# Side-chain changes in a nanobody against mannose-6-phosphate isomerase

The target was a cupin-superfamily mannose-6-phosphate isomerase from Actinomycetota.

Target sequence: MSTESSIELIEQDTLPGADFEGYLHGSTVSVMFERFDRDGVGPRLHRHPYTETFVLRSGRALFRVGDDEVVAVGGQILVAPAGTPHKFTVIGPEVYEALHVHANDRFVTEWLE

Starting nanobody, numbered sequentially rather than by an antibody scheme: QLQLVETGGGLVKPGGSLRLSCVVSGFTISNFGMAWVRQAPGKELEWVSDINLRSGNTYYADSVKGRFTISTDNAKNTLYLQMSSLKPEDTAVYYCARAKLFIPDVYDYWGQGTQVTVSS

A model of the two together, with the target as the first chain:
Amino acid sequence: MSTESSIELIEQDTLPGADFEGYLHGSTVSVMFERFDRDGVGPRLHRHPYTETFVLRSGRALFRVGDDEVVAVGGQILVAPAGTPHKFTVIGPEVYEALHVHANDRFVTEWLE
Amino acid sequence: QLQLVETGGGLVKPGGSLRLSCVVSGFTISNFGMAWVRQAPGKELEWVSDINLRSGNTYYADSVKGRFTISTDNAKNTLYLQMSSLKPEDTAVYYCARAKLFIPDVYDYWGQGTQVTVSS
Repeated sequence: MSTESSIELIEQDTLPGADFEGYLHGSTVSVMFERFDRDGVGPRLHRHPYTETFVLRSGRALFRVGDDEVVAVGGQILVAPAGTPHKFTVIGPEVYEALHVHANDRFVTEWLE
Repeated sequence: QLQLVETGGGLVKPGGSLRLSCVVSGFTISNFGMAWVRQAPGKELEWVSDINLRSGNTYYADSVKGRFTISTDNAKNTLYLQMSSLKPEDTAVYYCARAKLFIPDVYDYWGQGTQVTVSS
């Protein structure tokens, strides 16, 4: 069952877009490593066919998830269920840093706006 | 640790040319989309051009199409904007920015900018 190595150690800056798609590395999840230092930054409304979990490390953002709106801050974890339209907008001046974990081995996005 | 440094701005007469450079350290530009965005005095940021380095496709704002050319030198980890037929309306601070690969029209790192002034 062994391949060339039992451990995958990856330098993030070698990845396309510095984001991790698990299918390329024997993993079942994908991660966007987000850092935004400008107020108002964020994606257009979209959804995924899988759950997305937002692990906030610092900063704050306004999240719309389905019909709910919440301001999330560093230290919090927010979940967008599969199929649920969502977006977020960064609220400065503190830098927004988060791991956006996609419950899929690659990014799949349906843009609604 | 990550840095984007723009150079090549300056004063030029209408009809003139300039080449802007953005030297990048801390990441490899061929793994990303890269863009030029400008801000004229008293105006909001205006997207100028970007290059999708995975596809090699280039894109331009209508206001600069046919006059500006975006390119890269991957060996030097450098993004360029060749500007020709410059107009007073092109006067702005020009920034290079790193695009999120999987999020359209979103940038996560920016340079400090270089001033371009087009004046008689």

All structures and binding effects described here were predicted by computer, and none was measured.

## Trial 1

With the binder's isoleucine 103 changed to methionine, predicted binding rose. Ile103, in the CDR3 loop, had rested against target Met32 and Pro43. Met103 kept Pro43 and exchanged Met32 for target Glu34 and Phe88. Its longer, unbranched side chain probably reached further into this largely nonpolar patch. This design became the running best.

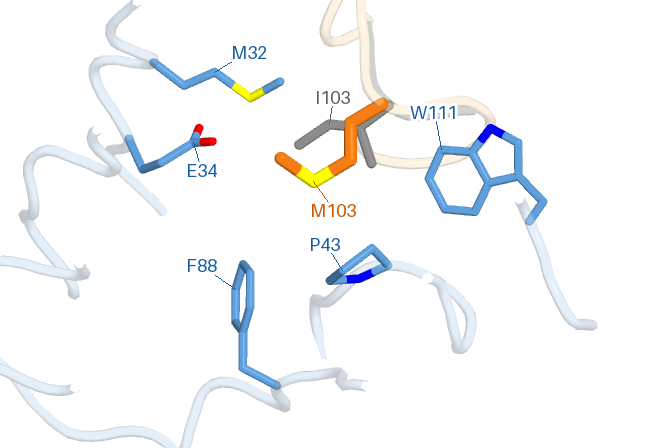
Isoleucine 103 to methionine, with the old side chain gray, the new one orange, and target Met32, Glu34, Pro43, Phe88 and Trp111 blue. Dashes in these pictures mark polar contacts in a single prediction; the text counts only contacts that most of the models share.

## Trial 2

For phenylalanine 102 to arginine in CDR3, the computed result was parity with the running best. Phe102 had lain against target Asp19, Glu21, Met32 and Phe107. Arg102 formed salt bridges with both acids, kept the other contacts and hydrogen-bonded to the backbone of target Pro16. The cost of stripping water from charged groups may have offset the new bonds. The change was not kept.

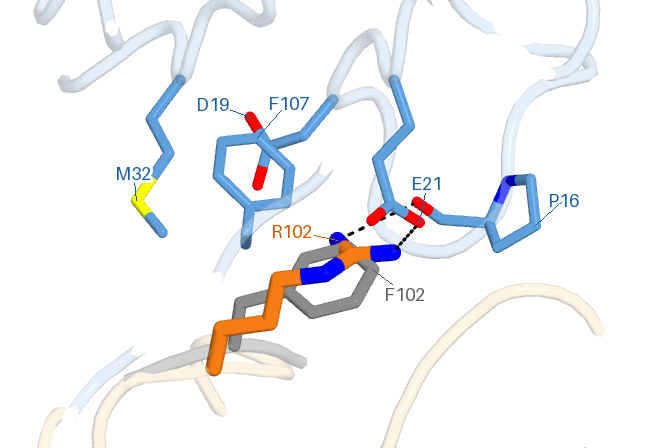
Phenylalanine 102 to arginine, among target Pro16, Asp19, Glu21, Met32 and Phe107.

## Trial 3

Changing lysine 100 to tyrosine in CDR3 left a far weaker predicted binder. Lys100 had formed salt bridges with target Asp19 and Glu34 and leaned on Phe36. The variant could not be placed reliably on the target, plausibly because a bulky, neutral ring cannot replace a positive charge between two acids.

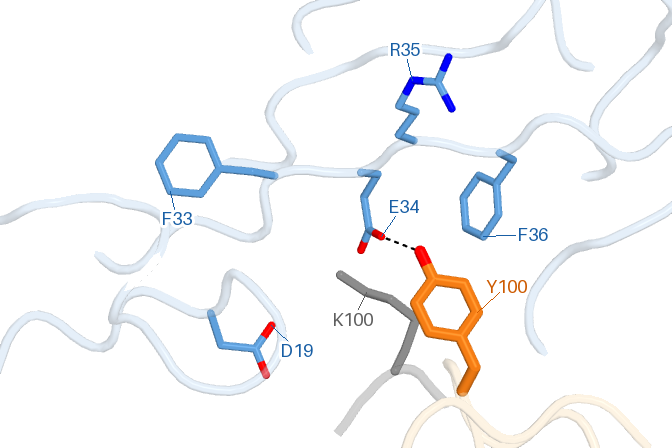
Lysine 100 to tyrosine, near target Asp19, Glu34 and Phe36.

## Trial 4

Given glycine 26 to alanine, asparagine 31 to aspartate, leucine 101 to histidine and aspartate 108 to isoleucine, expected binding was greatly diminished. In CDR1, Gly26 had made no lasting contact, while Asn31 shared a backbone hydrogen bond with target Gly17. In CDR3, Leu101 had covered target Pro16 and Gly17, and Asp108 had met target Phe36. No dependable complex emerged, and no single change could be blamed.

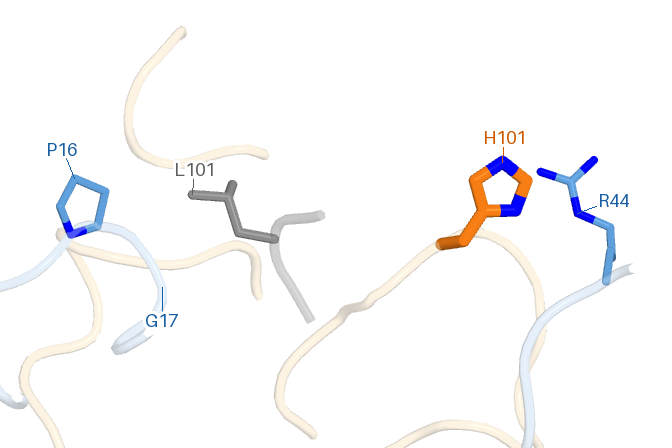
Leucine 101 to histidine, overlaid on the earlier design's pose, with target Pro16, Gly17 and Arg44.

## Trial 5

In the model, serine 55 to aspartate made the binder about as sticky as before. Neither residue at this CDR2 position engaged the target steadily. The neighbouring binder Arg54 lost its contact with target Pro16 at no evident cost. The running best still carried only the Met103 change.

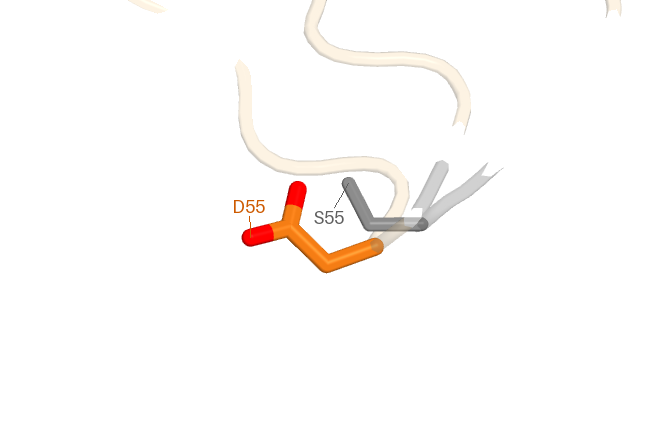
Serine 55 to aspartate, with no target residue near enough to draw.

## Trial 6

With leucine 53 to tyrosine, arginine 54 to glycine, phenylalanine 102 to arginine and tyrosine 109 to serine in place, predicted binding rose. In CDR2, Tyr53 reached target Pro16, which Leu53 had not, taking over the contact given up at position 54. Arg102 again paired with target Asp19 and Glu21 and bonded to the Pro16 backbone.

At the end of CDR3, Tyr109 had pressed on target Arg35, whereas Ser109 only grazed Arg35 and Asp37. Binder Leu2 now met that arginine, and binder Asp108 gained a backbone hydrogen bond with target Asp37, so the smaller serine may have let the chains draw closer. Target Phe36 gained binder Met103 as a partner and lost Lys100. This trial alone could not apportion credit, and all four changes entered the running best.

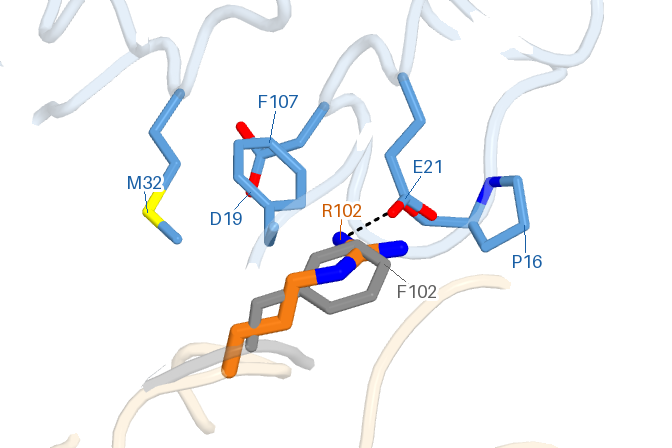
Phenylalanine 102 to arginine, beside target Pro16, Asp19, Glu21, Met32 and Phe107.

## Trial 7

For asparagine 31 to leucine, arginine 98 to tyrosine, tyrosine 107 to arginine and serine 109 to asparagine, the computed result was a large loss relative to the running best. Binder Asn31 had hydrogen-bonded to the backbone of target Asp13 and Gly17, while the three CDR3 residues only brushed the target. Leucine's side chain cannot hydrogen-bond, which made it a suspect, but the variant had no trustworthy pose to inspect.

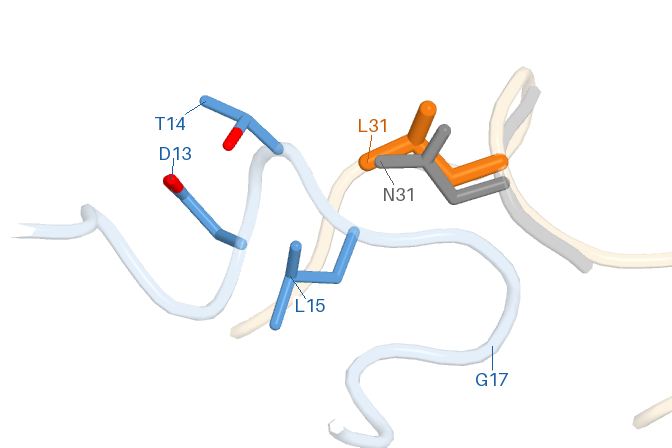
Asparagine 31 to leucine, overlaid on the earlier design's pose, with target Asp13, Thr14, Leu15 and Gly17.

## Trial 8

Changing tyrosine 53 to phenylalanine left an about equally good predicted binder. Both rings lay against target Pro16, suggesting that the hydroxyl mattered little. Aromatic faces commonly pair well with proline rings. The running best kept Tyr53.

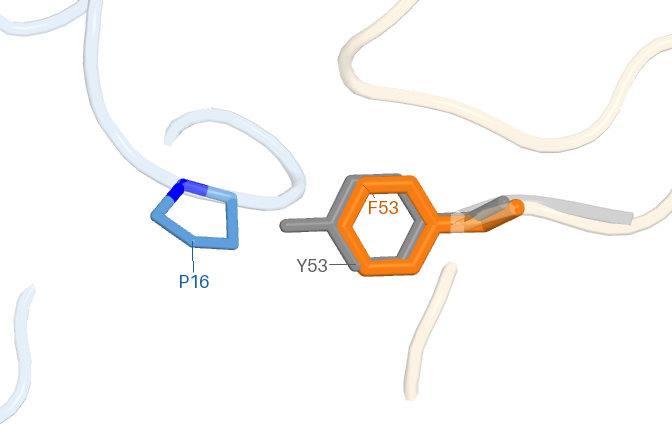
Tyrosine 53 to phenylalanine, beside target Pro16.

## Trial 9

Given asparagine 31 to glutamine, expected binding was sharply diminished. Gln31 kept the backbone bond with target Gly17 and touched Thr14 and Pro16, but lost the hydrogen bond to the target's Asp13 backbone. One extra methylene probably made the amide a poor fit for this site. The lost bond was unlikely to be the whole explanation, since the running best from trial 1 had also lacked it.

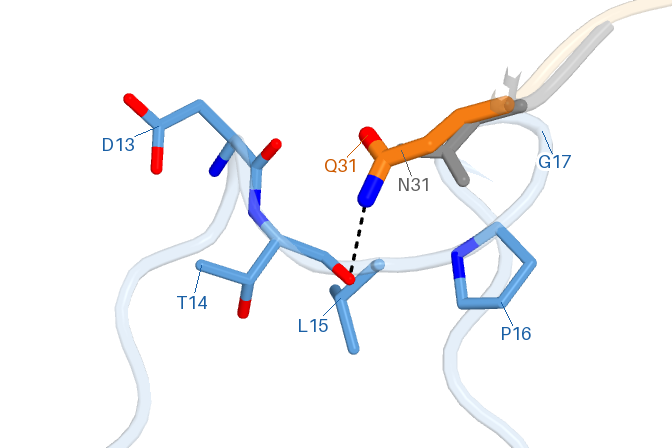
Asparagine 31 to glutamine, along target residues Asp13 to Gly17.

## Trial 10

With asparagine 31 to aspartate, arginine 102 to tyrosine, aspartate 108 to glutamate and serine 109 to leucine in place, predicted binding fell steeply. Asp31 lost both hydrogen bonds, perhaps because its side chain lacks a donor and brought negative charge near target Asp13. Tyr102 hydrogen-bonded to target Glu21 but could form no salt bridges. Glu108 lost the backbone bond with target Asp37, and Leu109 found no stable partner. Any of these losses could have contributed.

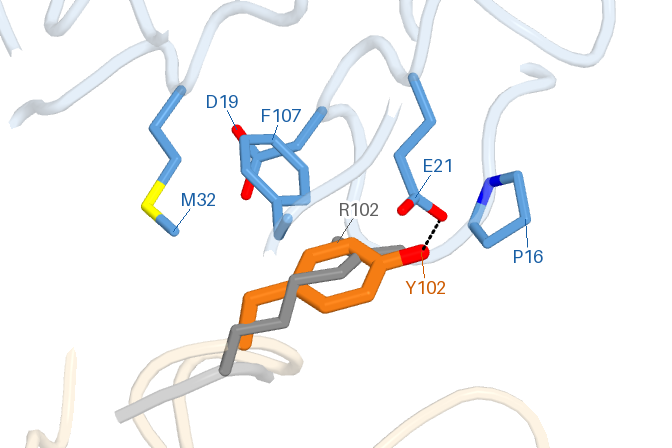
Arginine 102 to tyrosine, among target Pro16, Asp19, Glu21, Met32 and Phe107.

## Trial 11

Together, threonine 28 to isoleucine, asparagine 31 to valine, phenylalanine 32 to glycine and serine 109 to tyrosine made the modelled binder far less sticky. Binder Thr28 and Ser109 had only skimmed the target, but Asn31 had supplied hydrogen bonds and Phe32 had covered target Gly17 and Ala18. No reliable pose was found, so a loss of CDR1's hold was only a plausible reading.

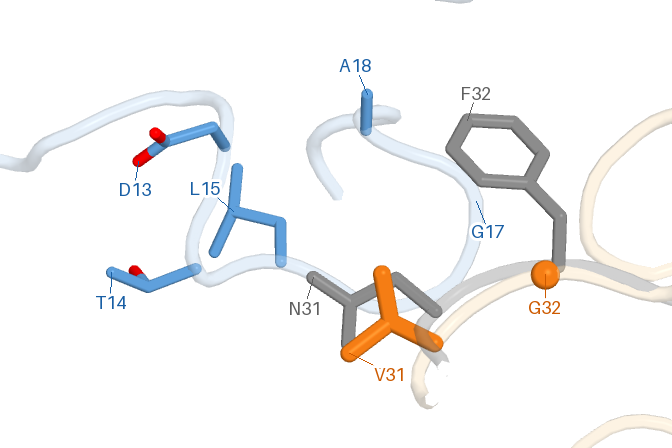
Asparagine 31 to valine and phenylalanine 32 to glycine, overlaid on the earlier design's pose, near target Asp13, Gly17 and Ala18.

## Trial 12

For phenylalanine 32 to methionine, the computed result was a large loss. The methionine still touched target Gly17 and Ala18. Elsewhere, however, binder Arg102 lost its bonds to target Pro16 and Asp19, and binder Asp105 lost its salt bridge with target Arg44. The rigid ring may therefore have helped to position CDR3.

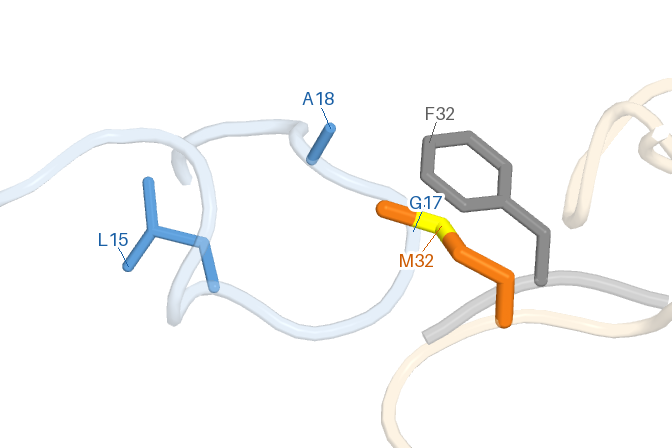
Phenylalanine 32 to methionine, beside target Leu15, Gly17 and Ala18.

## Trial 13

Changing phenylalanine 32 to valine left a much weaker predicted binder, with no well-defined position on the target. Short, branched valine probably could not fill the ring's space over target Gly17 and Ala18. Taken with the methionine result, this suggested that being nonpolar was not enough here.

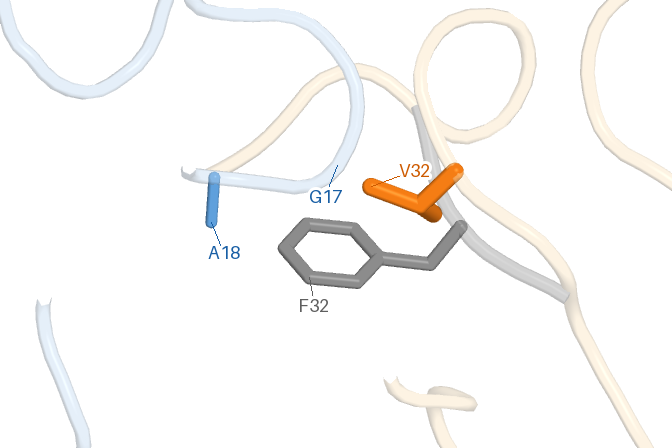
Phenylalanine 32 to valine, beside target Gly17 and Ala18.

## Trial 14

Given tyrosine 53 to threonine, glycine 54 to arginine, arginine 102 to phenylalanine and serine 109 to tyrosine, expected binding was diminished. Thr53 let go of target Pro16, though Arg54 picked it up. Phe102 touched target Asp19 and Glu21 without salt bridges, and Tyr109 replaced binder Leu2 on target Arg35. Binder Asn31 also lost its bond to target Asp13. These changes largely reversed trial 6, again without separating their effects.

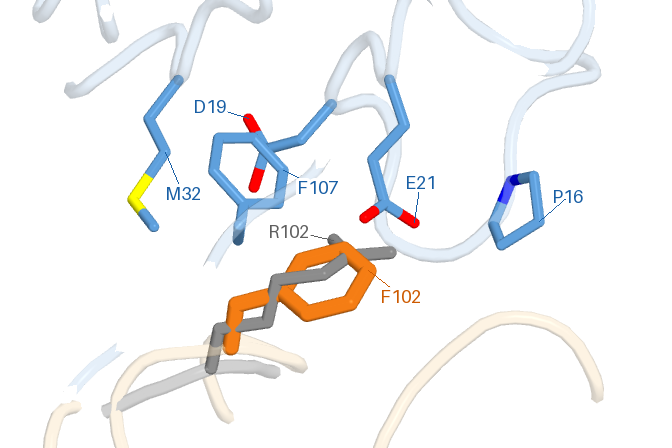
Arginine 102 to phenylalanine, among target Pro16, Asp19, Glu21, Met32 and Phe107.

## Trial 15

With tyrosine 53 to arginine, arginine 98 to asparagine, arginine 102 to lysine and methionine 103 to valine in place, predicted binding fell sharply. Lysine keeps arginine's charge but offers fewer hydrogen bonds, and valine lacks the length with which Met103 had reached target Phe36, Pro43 and Phe88. The ring on target Pro16 was gone too. Without a credible complex, the cause stayed unresolved.

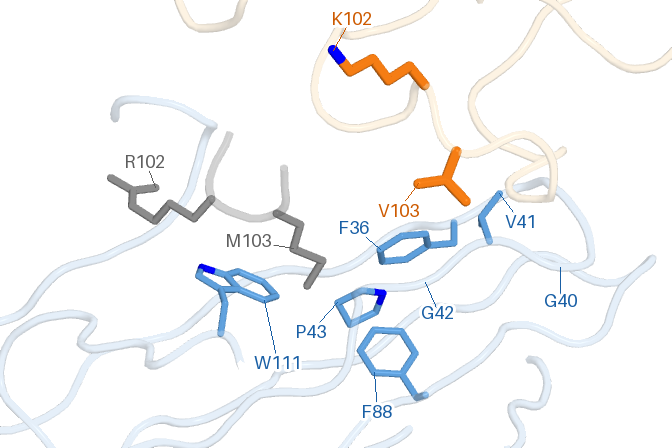
Arginine 102 to lysine and methionine 103 to valine, overlaid on the earlier design's pose, near target Phe36, Pro43, Phe88 and Trp111.

## Trial 16

For serine 109 to tyrosine alone, the computed result was a loss relative to the running best. Tyr109 settled on target Arg35, but binder Leu2 lost that contact, and binder Asp108 and Trp110 lost their backbone hydrogen bonds to target Asp37. This isolated a benefit of serine, which seemed to lie in leaving room for its neighbours.

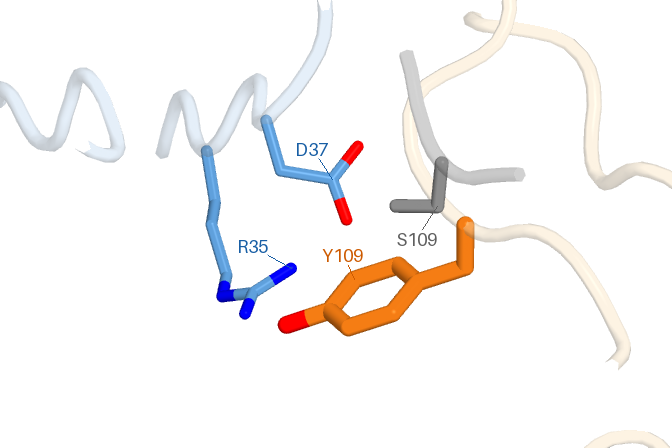
Serine 109 to tyrosine, beside target Arg35 and Asp37.

## Trial 17

Changing tyrosine 53 to glycine left a far weaker predicted binder. The contact with target Pro16 vanished, and a new one between binder Val106 and target Gly42 did not compensate. Unlike the designs with Leu53 or Thr53, this one had no Arg54 to reach the proline, and consecutive glycines may also have loosened CDR2.

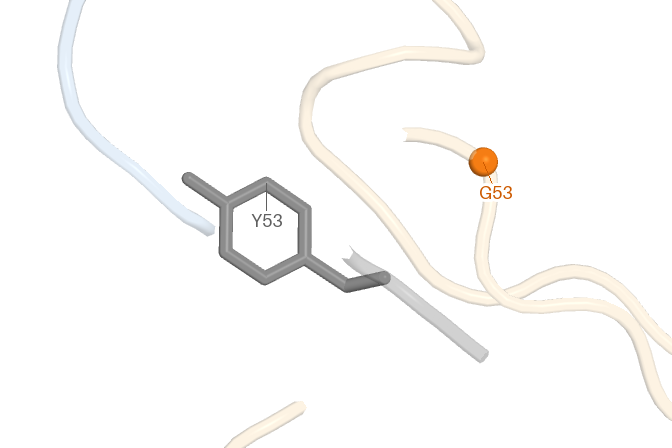
Tyrosine 53 to glycine, with the old binder overlaid on the new pose and no target residue near enough to draw.

## Trial 18

In the model, aspartate 108 to phenylalanine made the binder much less sticky. Phe108 still touched target Phe36, but the backbone bonds from binder positions 108 and 110 to target Asp37 disappeared. Binder Met103 and Leu2 also came away from target Phe36 and Arg35, respectively. The ring probably crowded a region that favored close backbone approach.

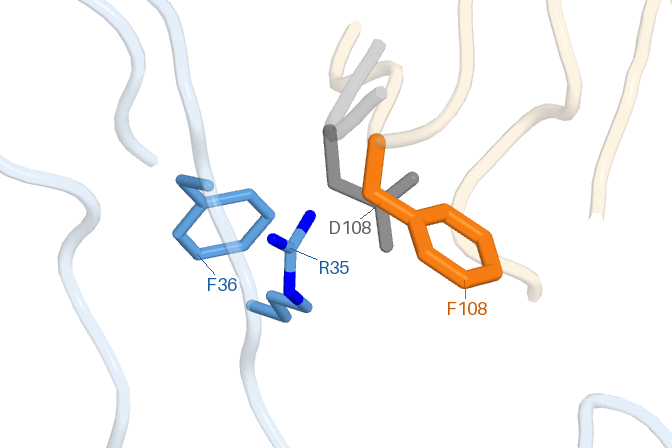
Aspartate 108 to phenylalanine, beside target Arg35 and Phe36.

## What the predictions favored

The best design overall came from trial 6 and carried Tyr53, Gly54, Arg102, Met103 and Ser109. It was predicted to bind far better than the starting nanobody, through a confidently modelled interface.

Final sequence: QLQLVETGGGLVKPGGSLRLSCVVSGFTISNFGMAWVRQAPGKELEWVSDINYGSGNTYYADSVKGRFTISTDNAKNTLYLQMSSLKPEDTAVYYCARAKLRMPDVYDSWGQGTQVTVSS

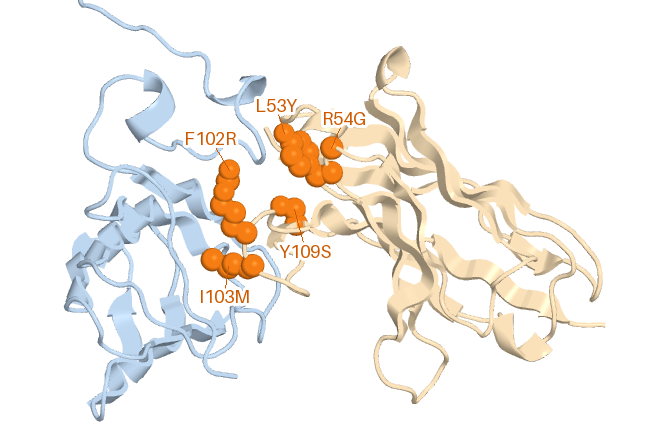
The final complex, with the target pale blue, the binder pale orange and side chains that differ from the start as orange spheres.

Along the target's stretch from Asp13 to Ala18, the predictions favored the binder's short amide at Asn31, the ring of Phe32, and either tyrosine or phenylalanine at position 53, with Leu101 alongside. Facing target Asp19, Glu21 and Glu34, they favored a positive Lys100. Arg102 added salt bridges there, although alone it only matched phenylalanine. Near target Pro43 and Phe88, flexible Met103 was preferred to isoleucine.

Beside target Arg35 to Asp37, the predictions favored the binder's compact Asp108 and Ser109, which apparently left room for backbone hydrogen bonds. Binder Pro104, Asp105, Val106 and Trp110 also carried contacts but were never varied. The changes to avoid, by these predictions, were rings at binder positions 100, 108 and 109, a longer amide at 31, and removal of the rings at 32 and 53.